# Fitting an antibody to a thioredoxin surface

How does an antibody grip a surface that mixes an exposed tryptophan, open stretches of backbone and scattered charges? Nonpolar groups need covering, while polar groups that lose their water need new partners. This site belongs to a thioredoxin family protein from Hyalangium.

Target sequence: MSGKPQEVNGEALARAVASSPVPVLVDLWAPWCAPCRAATPVVEAVGKAQAGRLLVLKLNTDEHPQAASALGVRGIPTFVVYAQGREVARRSGLMPRAEMERWVMEAQGGSAGMRT

Starting antibody Fv: VH: QVQLVESGGGVVHPGRSLRLSCAASGFTFSDYAMHWVRQAPGKGLEWVAVIWDDGDYKYYGDSVKGRFTISRDNSKNTLYLQMHSLRAEDTAVYYCAKHLLNYGGFVVYLGRGALDVWGQGTLVTVSS VL: QSVLTQPPSVSEAPRQRVTISCSGSSSNTWEGDINWYQQLPGKAPKLLIYYDDKRQSGVSDRFSGSKSGTSASLAISGLQSEDEADYYCAAWDLFSKRVVFGTGTKVTVL

Nothing here is measured in a lab: structures and outcomes alike are computed. Each step alters the template, the best design so far. Numbering is sequential along each chain.

## Step 1: heavy-chain V108T

Heavy-chain V108, in CDR-H3, rests against target W32, C33 and P35 and shares a backbone hydrogen bond with target I76. How does V108T affect the predicted favourability of binding?

Prediction: It goes down, and the template stays. The variant has no reliable pose. Threonine is similar in size, so the likely cost is a hydroxyl in a nonpolar spot.

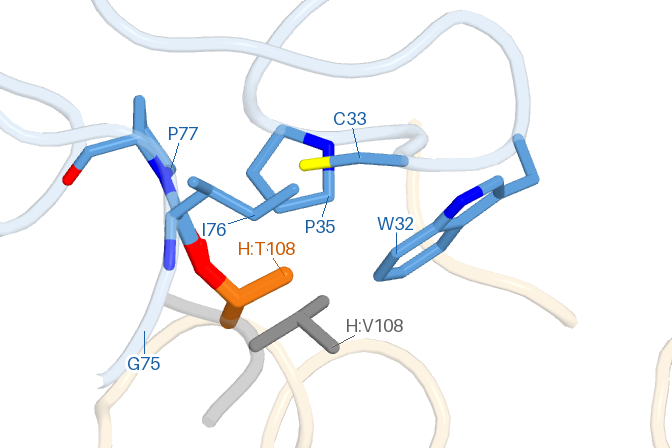
Heavy-chain V108T, with the old side chain gray, the new one orange, and target residues including W32, C33, P35 and I76 blue. Dashes in these pictures mark polar contacts in a single prediction; only those that persist from model to model count as bonds in the text.

## Step 2: heavy-chain Y109H/L110G, light-chain F95W

Heavy-chain Y109 grazes target R74 and G75. Heavy-chain L110 contacts target W32, V73, R74 and I76, pairing backbones with R74. Light-chain F95 lies on target P65. Is the Y109H/L110G/F95W variant predicted to be the better binder?

Prediction: No, it is predicted worse and is dropped. Its placement is uncertain. Losing the leucine side chain is a plausible cause, but no change is isolated.

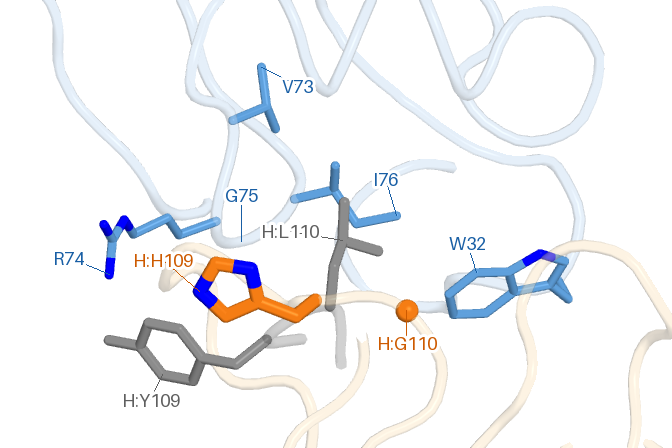
Heavy-chain Y109H/L110G, overlaid on the template's pose, near target W32, V73, R74 and I76.

## Step 3: light-chain K97Y

Light-chain K97, in CDR-L3, lies against target D62 and forms a salt bridge with it. Does K97Y leave predicted binding unchanged?

Prediction: No, it goes down, so lysine stays. No dependable pose emerges. Neutral tyrosine probably makes a poorer partner for the aspartate.

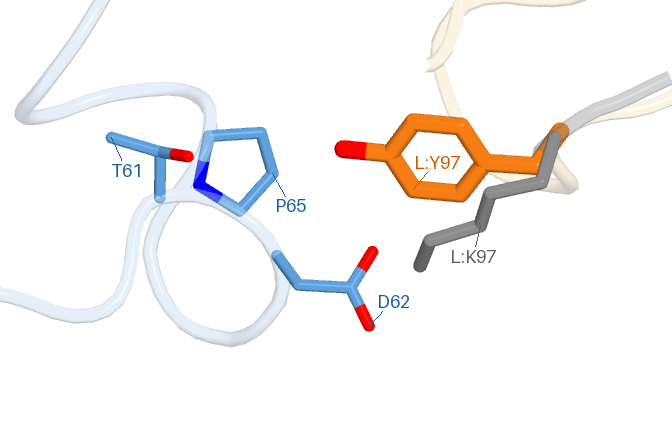
Light-chain K97Y, overlaid on the template's pose, near target T61, D62 and P65.

## Step 4: heavy-chain Y57M

Heavy-chain Y57, in CDR-H2, covers target P31 and W32. Would Y57M hurt how the antibody sticks?

Prediction: Yes, it is predicted to hurt and is discarded. The new contacts are uncertain, but flexible methionine may cover these two rings less well than a flat aromatic face.

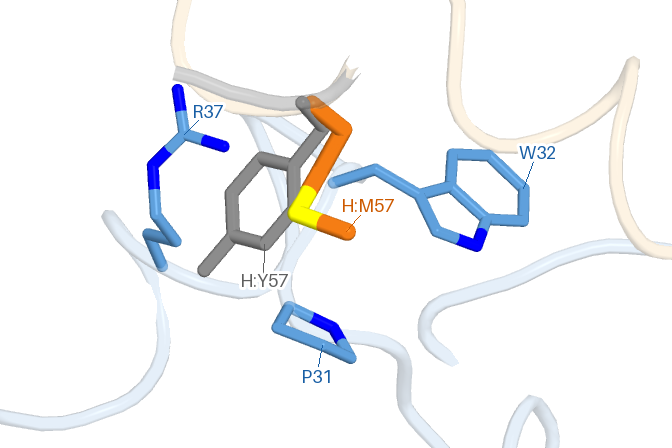
Heavy-chain Y57M, overlaid on the template's pose, near target P31, W32 and R37.

## Step 5: heavy-chain G105F

Heavy-chain G105, in CDR-H3, only brushes target P35. In what direction, if any, would G105F move binding?

Prediction: Computed binding stays about level, and glycine remains. Phenylalanine also just brushes target P35, suggesting that its bulk finds little to cover.

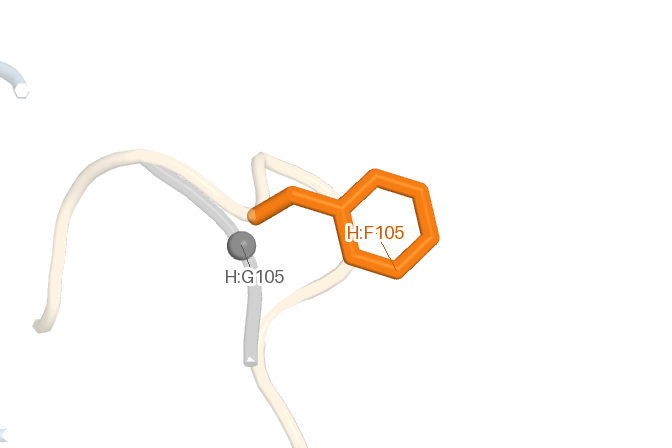
Heavy-chain G105F, with no target residue close enough to draw.

## Step 6: heavy-chain W52D

Heavy-chain W52, in CDR-H2, leans on target W32. Would W52D be worth keeping?

Prediction: No, predicted binding declines. The variant cannot be placed reliably. A small, charged side chain is probably poor cover for the target's indole ring.

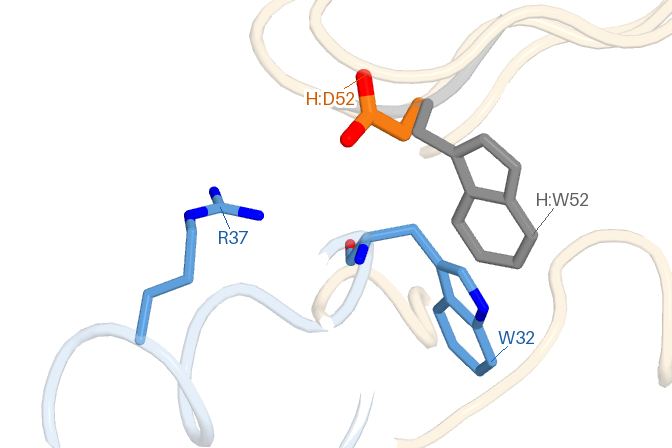
Heavy-chain W52D, overlaid on the template's pose, near target W32 and R37.

## Step 7: heavy-chain Y57K

Heavy-chain Y57 still covers target P31 and W32. How does Y57K affect the predicted favourability of binding?

Prediction: It goes down, and tyrosine stays. No clear pose results. Like methionine, lysine lacks a ring, which may explain both losses.

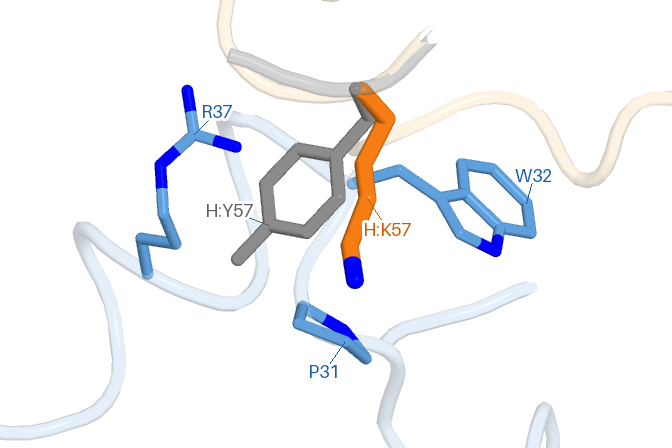
Heavy-chain Y57K, overlaid on the template's pose, near target P31, W32 and R37.

## Step 8: heavy-chain W52Y

Heavy-chain W52 sits against target W32. Is the W52Y variant predicted to be the better binder?

Prediction: Yes, it is predicted better and becomes the template. Tyrosine keeps the contact, and light-chain E31 gains a hydrogen bond to target S69. Given the aspartate result, this position seems to favor a ring, and the smaller one may let the antibody settle more comfortably.

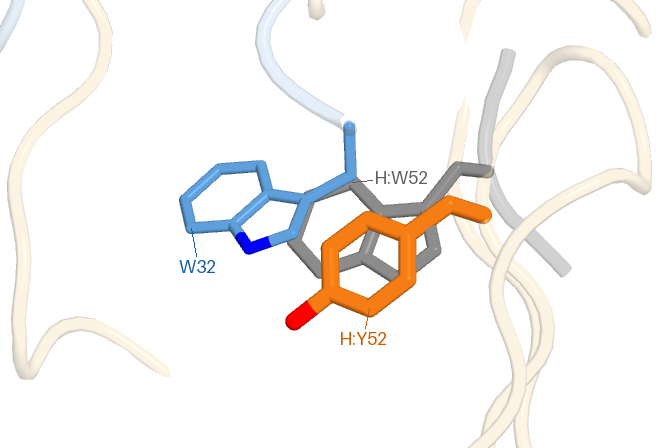
Heavy-chain W52Y beside target W32.

## Step 9: heavy-chain Y103E

In this template, heavy-chain Y103 of CDR-H3 only skims target W32, A34 and P35. Does Y103E leave predicted binding unchanged?

Prediction: Yes, roughly, and the template stands. Glutamate skims target A34 and P35. Neither side chain appears to contribute much here.

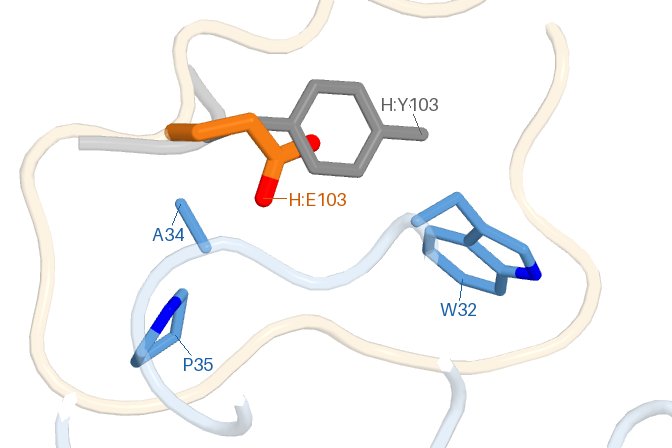
Heavy-chain Y103E near target W32, A34 and P35.

## Step 10: heavy-chain Y57K/F106Y/L110P

Heavy-chain Y57 covers target P31 and W32. Heavy-chain F106 contacts target L94 and pairs backbones with it. Heavy-chain L110 does likewise with target R74, also touching W32, V73 and I76. Would Y57K/F106Y/L110P hurt binding?

Prediction: Yes, it is predicted to hurt greatly and is dropped. There is no trustworthy pose. Y57K already hurts alone, and proline, rigid and lacking an amide hydrogen, may disrupt backbone pairing. Each change's share is unknown.

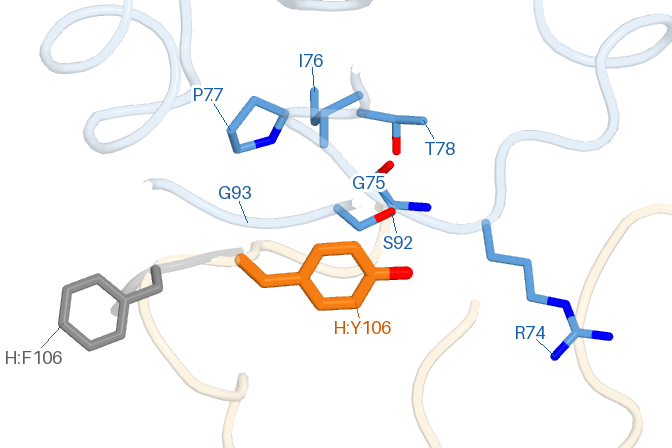
Heavy-chain F106Y near target G75, I76, P77, S92 and G93.

## Step 11: heavy-chain V107L, light-chain T29I/F95S

Heavy-chain V107, in CDR-H3, contacts target G75 and I76. Light-chain T29, in CDR-L1, has no steady contact, while light-chain F95, in CDR-L3, lies on target P65 and Q66. Which way, if any, would V107L/T29I/F95S move predicted binding?

Prediction: Upward, and all three enter the template. Heavy-chain L107 keeps valine's contacts and adds target S92 and G93, while heavy-chain L110 gains target T61. Light-chain I29 has no steady partner, and S95 only grazes target P65. Leucine's longer reach is a plausible explanation, though it is not tested alone.

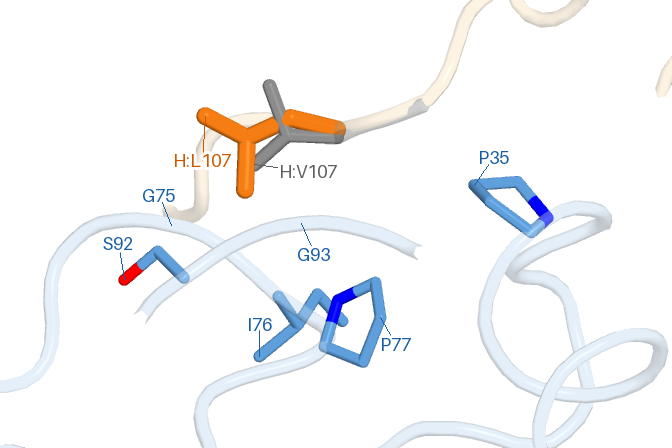
Heavy-chain V107L near target G75, I76, S92 and G93.

## Step 12: heavy-chain Y52W/Y57T/L107V

Heavy-chain Y52 touches target W32, heavy-chain Y57 covers target P31 and W32, and heavy-chain L107 spans target G75, I76, S92 and G93. Would Y52W/Y57T/L107V be worth keeping?

Prediction: No, predicted binding declines sharply. Heavy-chain W52 and T57 both touch target W32, but T57 misses target P31, and heavy-chain V107 reaches only target G75 and S92. Heavy-chain L110 loses target T61. Thinner packing at several places apparently outweighs a salt bridge gained between heavy-chain D53 and target R37.

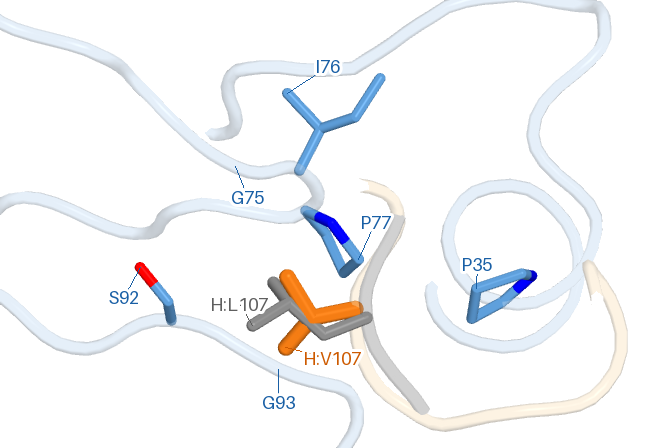
Heavy-chain L107V near target G75, I76, S92 and G93.

## Step 13: light-chain S95F

Light-chain S95 hardly reaches target P65. How does S95F affect the predicted favourability of binding?

Prediction: It is essentially unaffected, so serine stays. Phenylalanine regains target P65 and Q66, while heavy-chain L110 loses target T61. This suggests that F95S is not behind the gain in step 11.

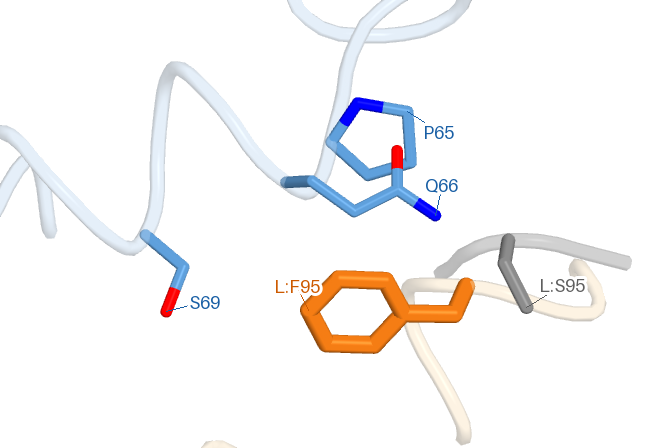
Light-chain S95F near target P65, Q66 and S69.

## Step 14: heavy-chain V108Y, light-chain D33Y/K97H

Heavy-chain V108 contacts target W32, C33 and P35 and pairs backbones with I76. Light-chain D33 forms a salt bridge with target R74, and light-chain K97 now touches target D62 and hydrogen-bonds to its backbone. Is V108Y/D33Y/K97H predicted to be the better binder?

Prediction: No, it is predicted worse and is set aside. Heavy-chain Y108 keeps the backbone bond but loses target C33, the salt bridge disappears, and heavy-chain Y103 loses its packing against target W32. Light-chain H97 hydrogen-bonds to target W32 and D62, and heavy-chain Y57 to the backbone of target P31, but these gains apparently cannot compensate.

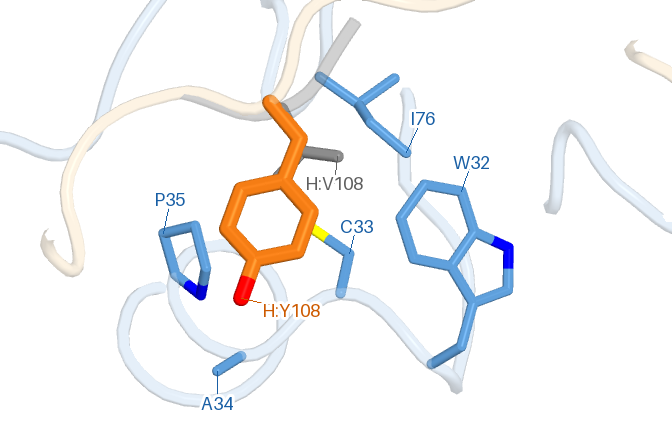
Heavy-chain V108Y near target W32, C33, P35 and I76.

## Step 15: heavy-chain Y103N

In the current template, heavy-chain Y103 rests on target W32. Does Y103N leave predicted binding unchanged?

Prediction: No, it goes up, and this becomes the template. Asparagine hydrogen-bonds to the backbone of target W32. Heavy-chain D53 gains a salt bridge with target R37, and heavy-chain V108 and Y109 settle against target I76 and G75, respectively. A short amide can donate a hydrogen bond, unlike glutamate, and may allow a closer fit than tyrosine.

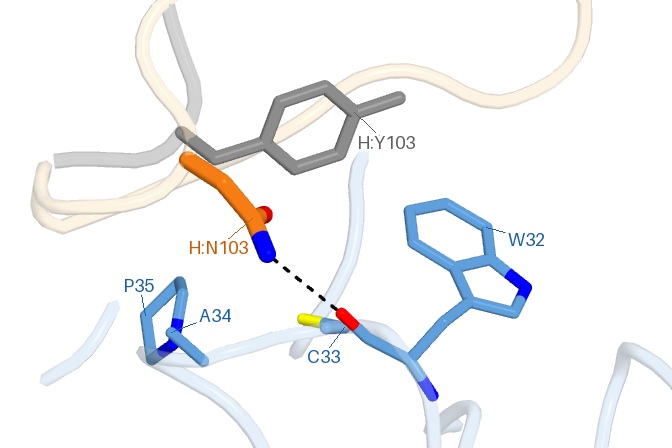
Heavy-chain Y103N near target W32, C33, A34 and P35.

## Step 16: light-chain E31L/D52N/D53N

Light-chain E31, in CDR-L1, hydrogen-bonds to target S69. Light-chain D52 and D53, in CDR-L2, make no steady contact. Would E31L/D52N/D53N hurt how the antibody sticks?

Prediction: Yes, it is predicted to hurt badly, and the template stays. No reliable pose remains. Leucine's side chain cannot hydrogen-bond, and removing three negative charges may weaken attraction to target R74, but these effects cannot be separated.

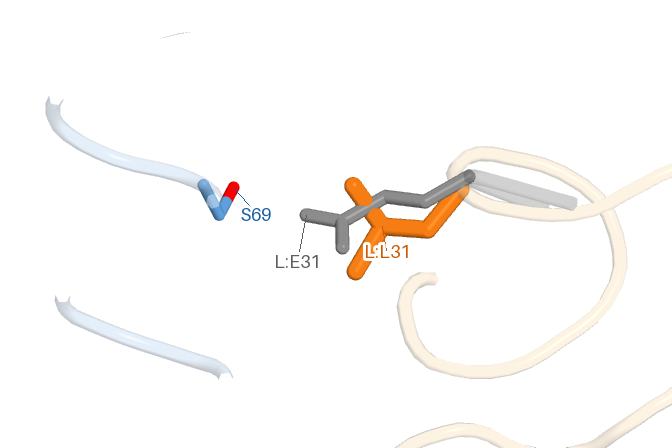
Light-chain E31L, overlaid on the template's pose, near target S69.

## Step 17: heavy-chain Y57T

Heavy-chain Y57 lies across target P31 and W32. In what direction, if any, would Y57T alone move predicted binding?

Prediction: Downward, so tyrosine stays. Threonine keeps target W32 but loses P31. As with methionine and lysine, the missing ring is the likely cause.

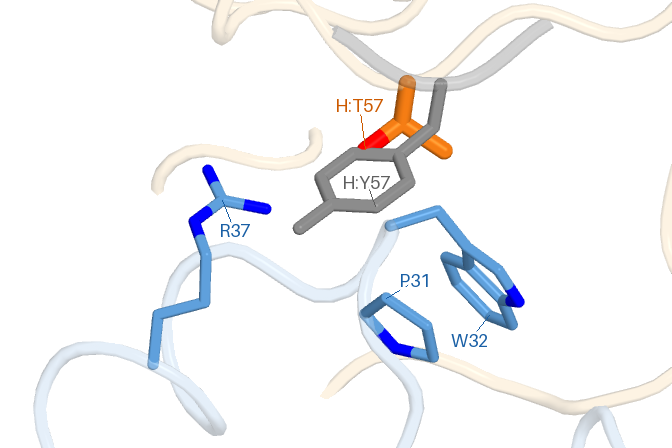
Heavy-chain Y57T near target P31, W32 and R37.

## What this target wants

The best design comes from step 15 and carries heavy-chain W52Y/Y103N/V107L and light-chain T29I/F95S. It is predicted to bind far better than the start, with a confidently modelled interface.

Final sequence: VH: QVQLVESGGGVVHPGRSLRLSCAASGFTFSDYAMHWVRQAPGKGLEWVAVIYDDGDYKYYGDSVKGRFTISRDNSKNTLYLQMHSLRAEDTAVYYCAKHLLNNGGFLVYLGRGALDVWGQGTLVTVSS VL: QSVLTQPPSVSEAPRQRVTISCSGSSSNIWEGDINWYQQLPGKAPKLLIYYDDKRQSGVSDRFSGSKSGTSASLAISGLQSEDEADYYCAAWDLSSKRVVFGTGTKVTVL

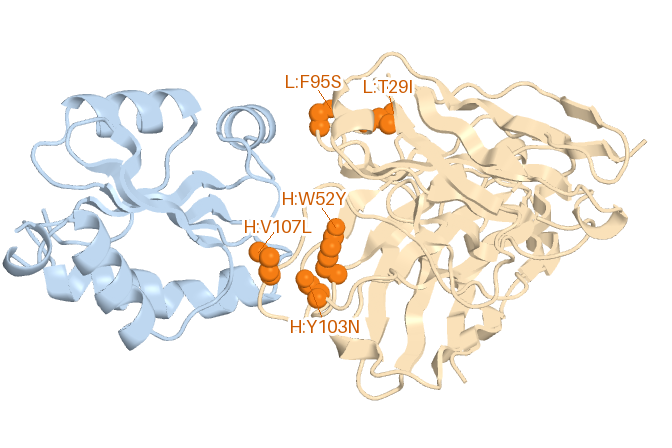
The final complex, with the target pale blue, the antibody pale orange, and side chains that differ from the start as orange spheres.

The predictions favor a CDR-H3 that pairs backbones with the target: heavy-chain F106, V108 and L110 with target L94, I76 and R74, respectively. Nonpolar side chains suit this stretch, with compact valine at 108 and, judging from combined changes, leucine at 107 and 110.

Around target W32, they favor tyrosine at heavy-chain 52 and 57 and asparagine at heavy-chain 103. Polar partners complete the modelled interface: heavy-chain D53 and D54 for target R37, and light-chain E31, D33 and K97 for target S69, R74 and D62, respectively.

Phenylalanine at heavy-chain 105 or light-chain 95 brings no predicted gain. The predictions argue against removing the rings at heavy-chain 52 and 57, putting a polar group at heavy-chain 108, or replacing light-chain K97 with tyrosine. Less directly, they also disfavor glycine or proline at heavy-chain 110 and stripping acidic residues from the light-chain loops.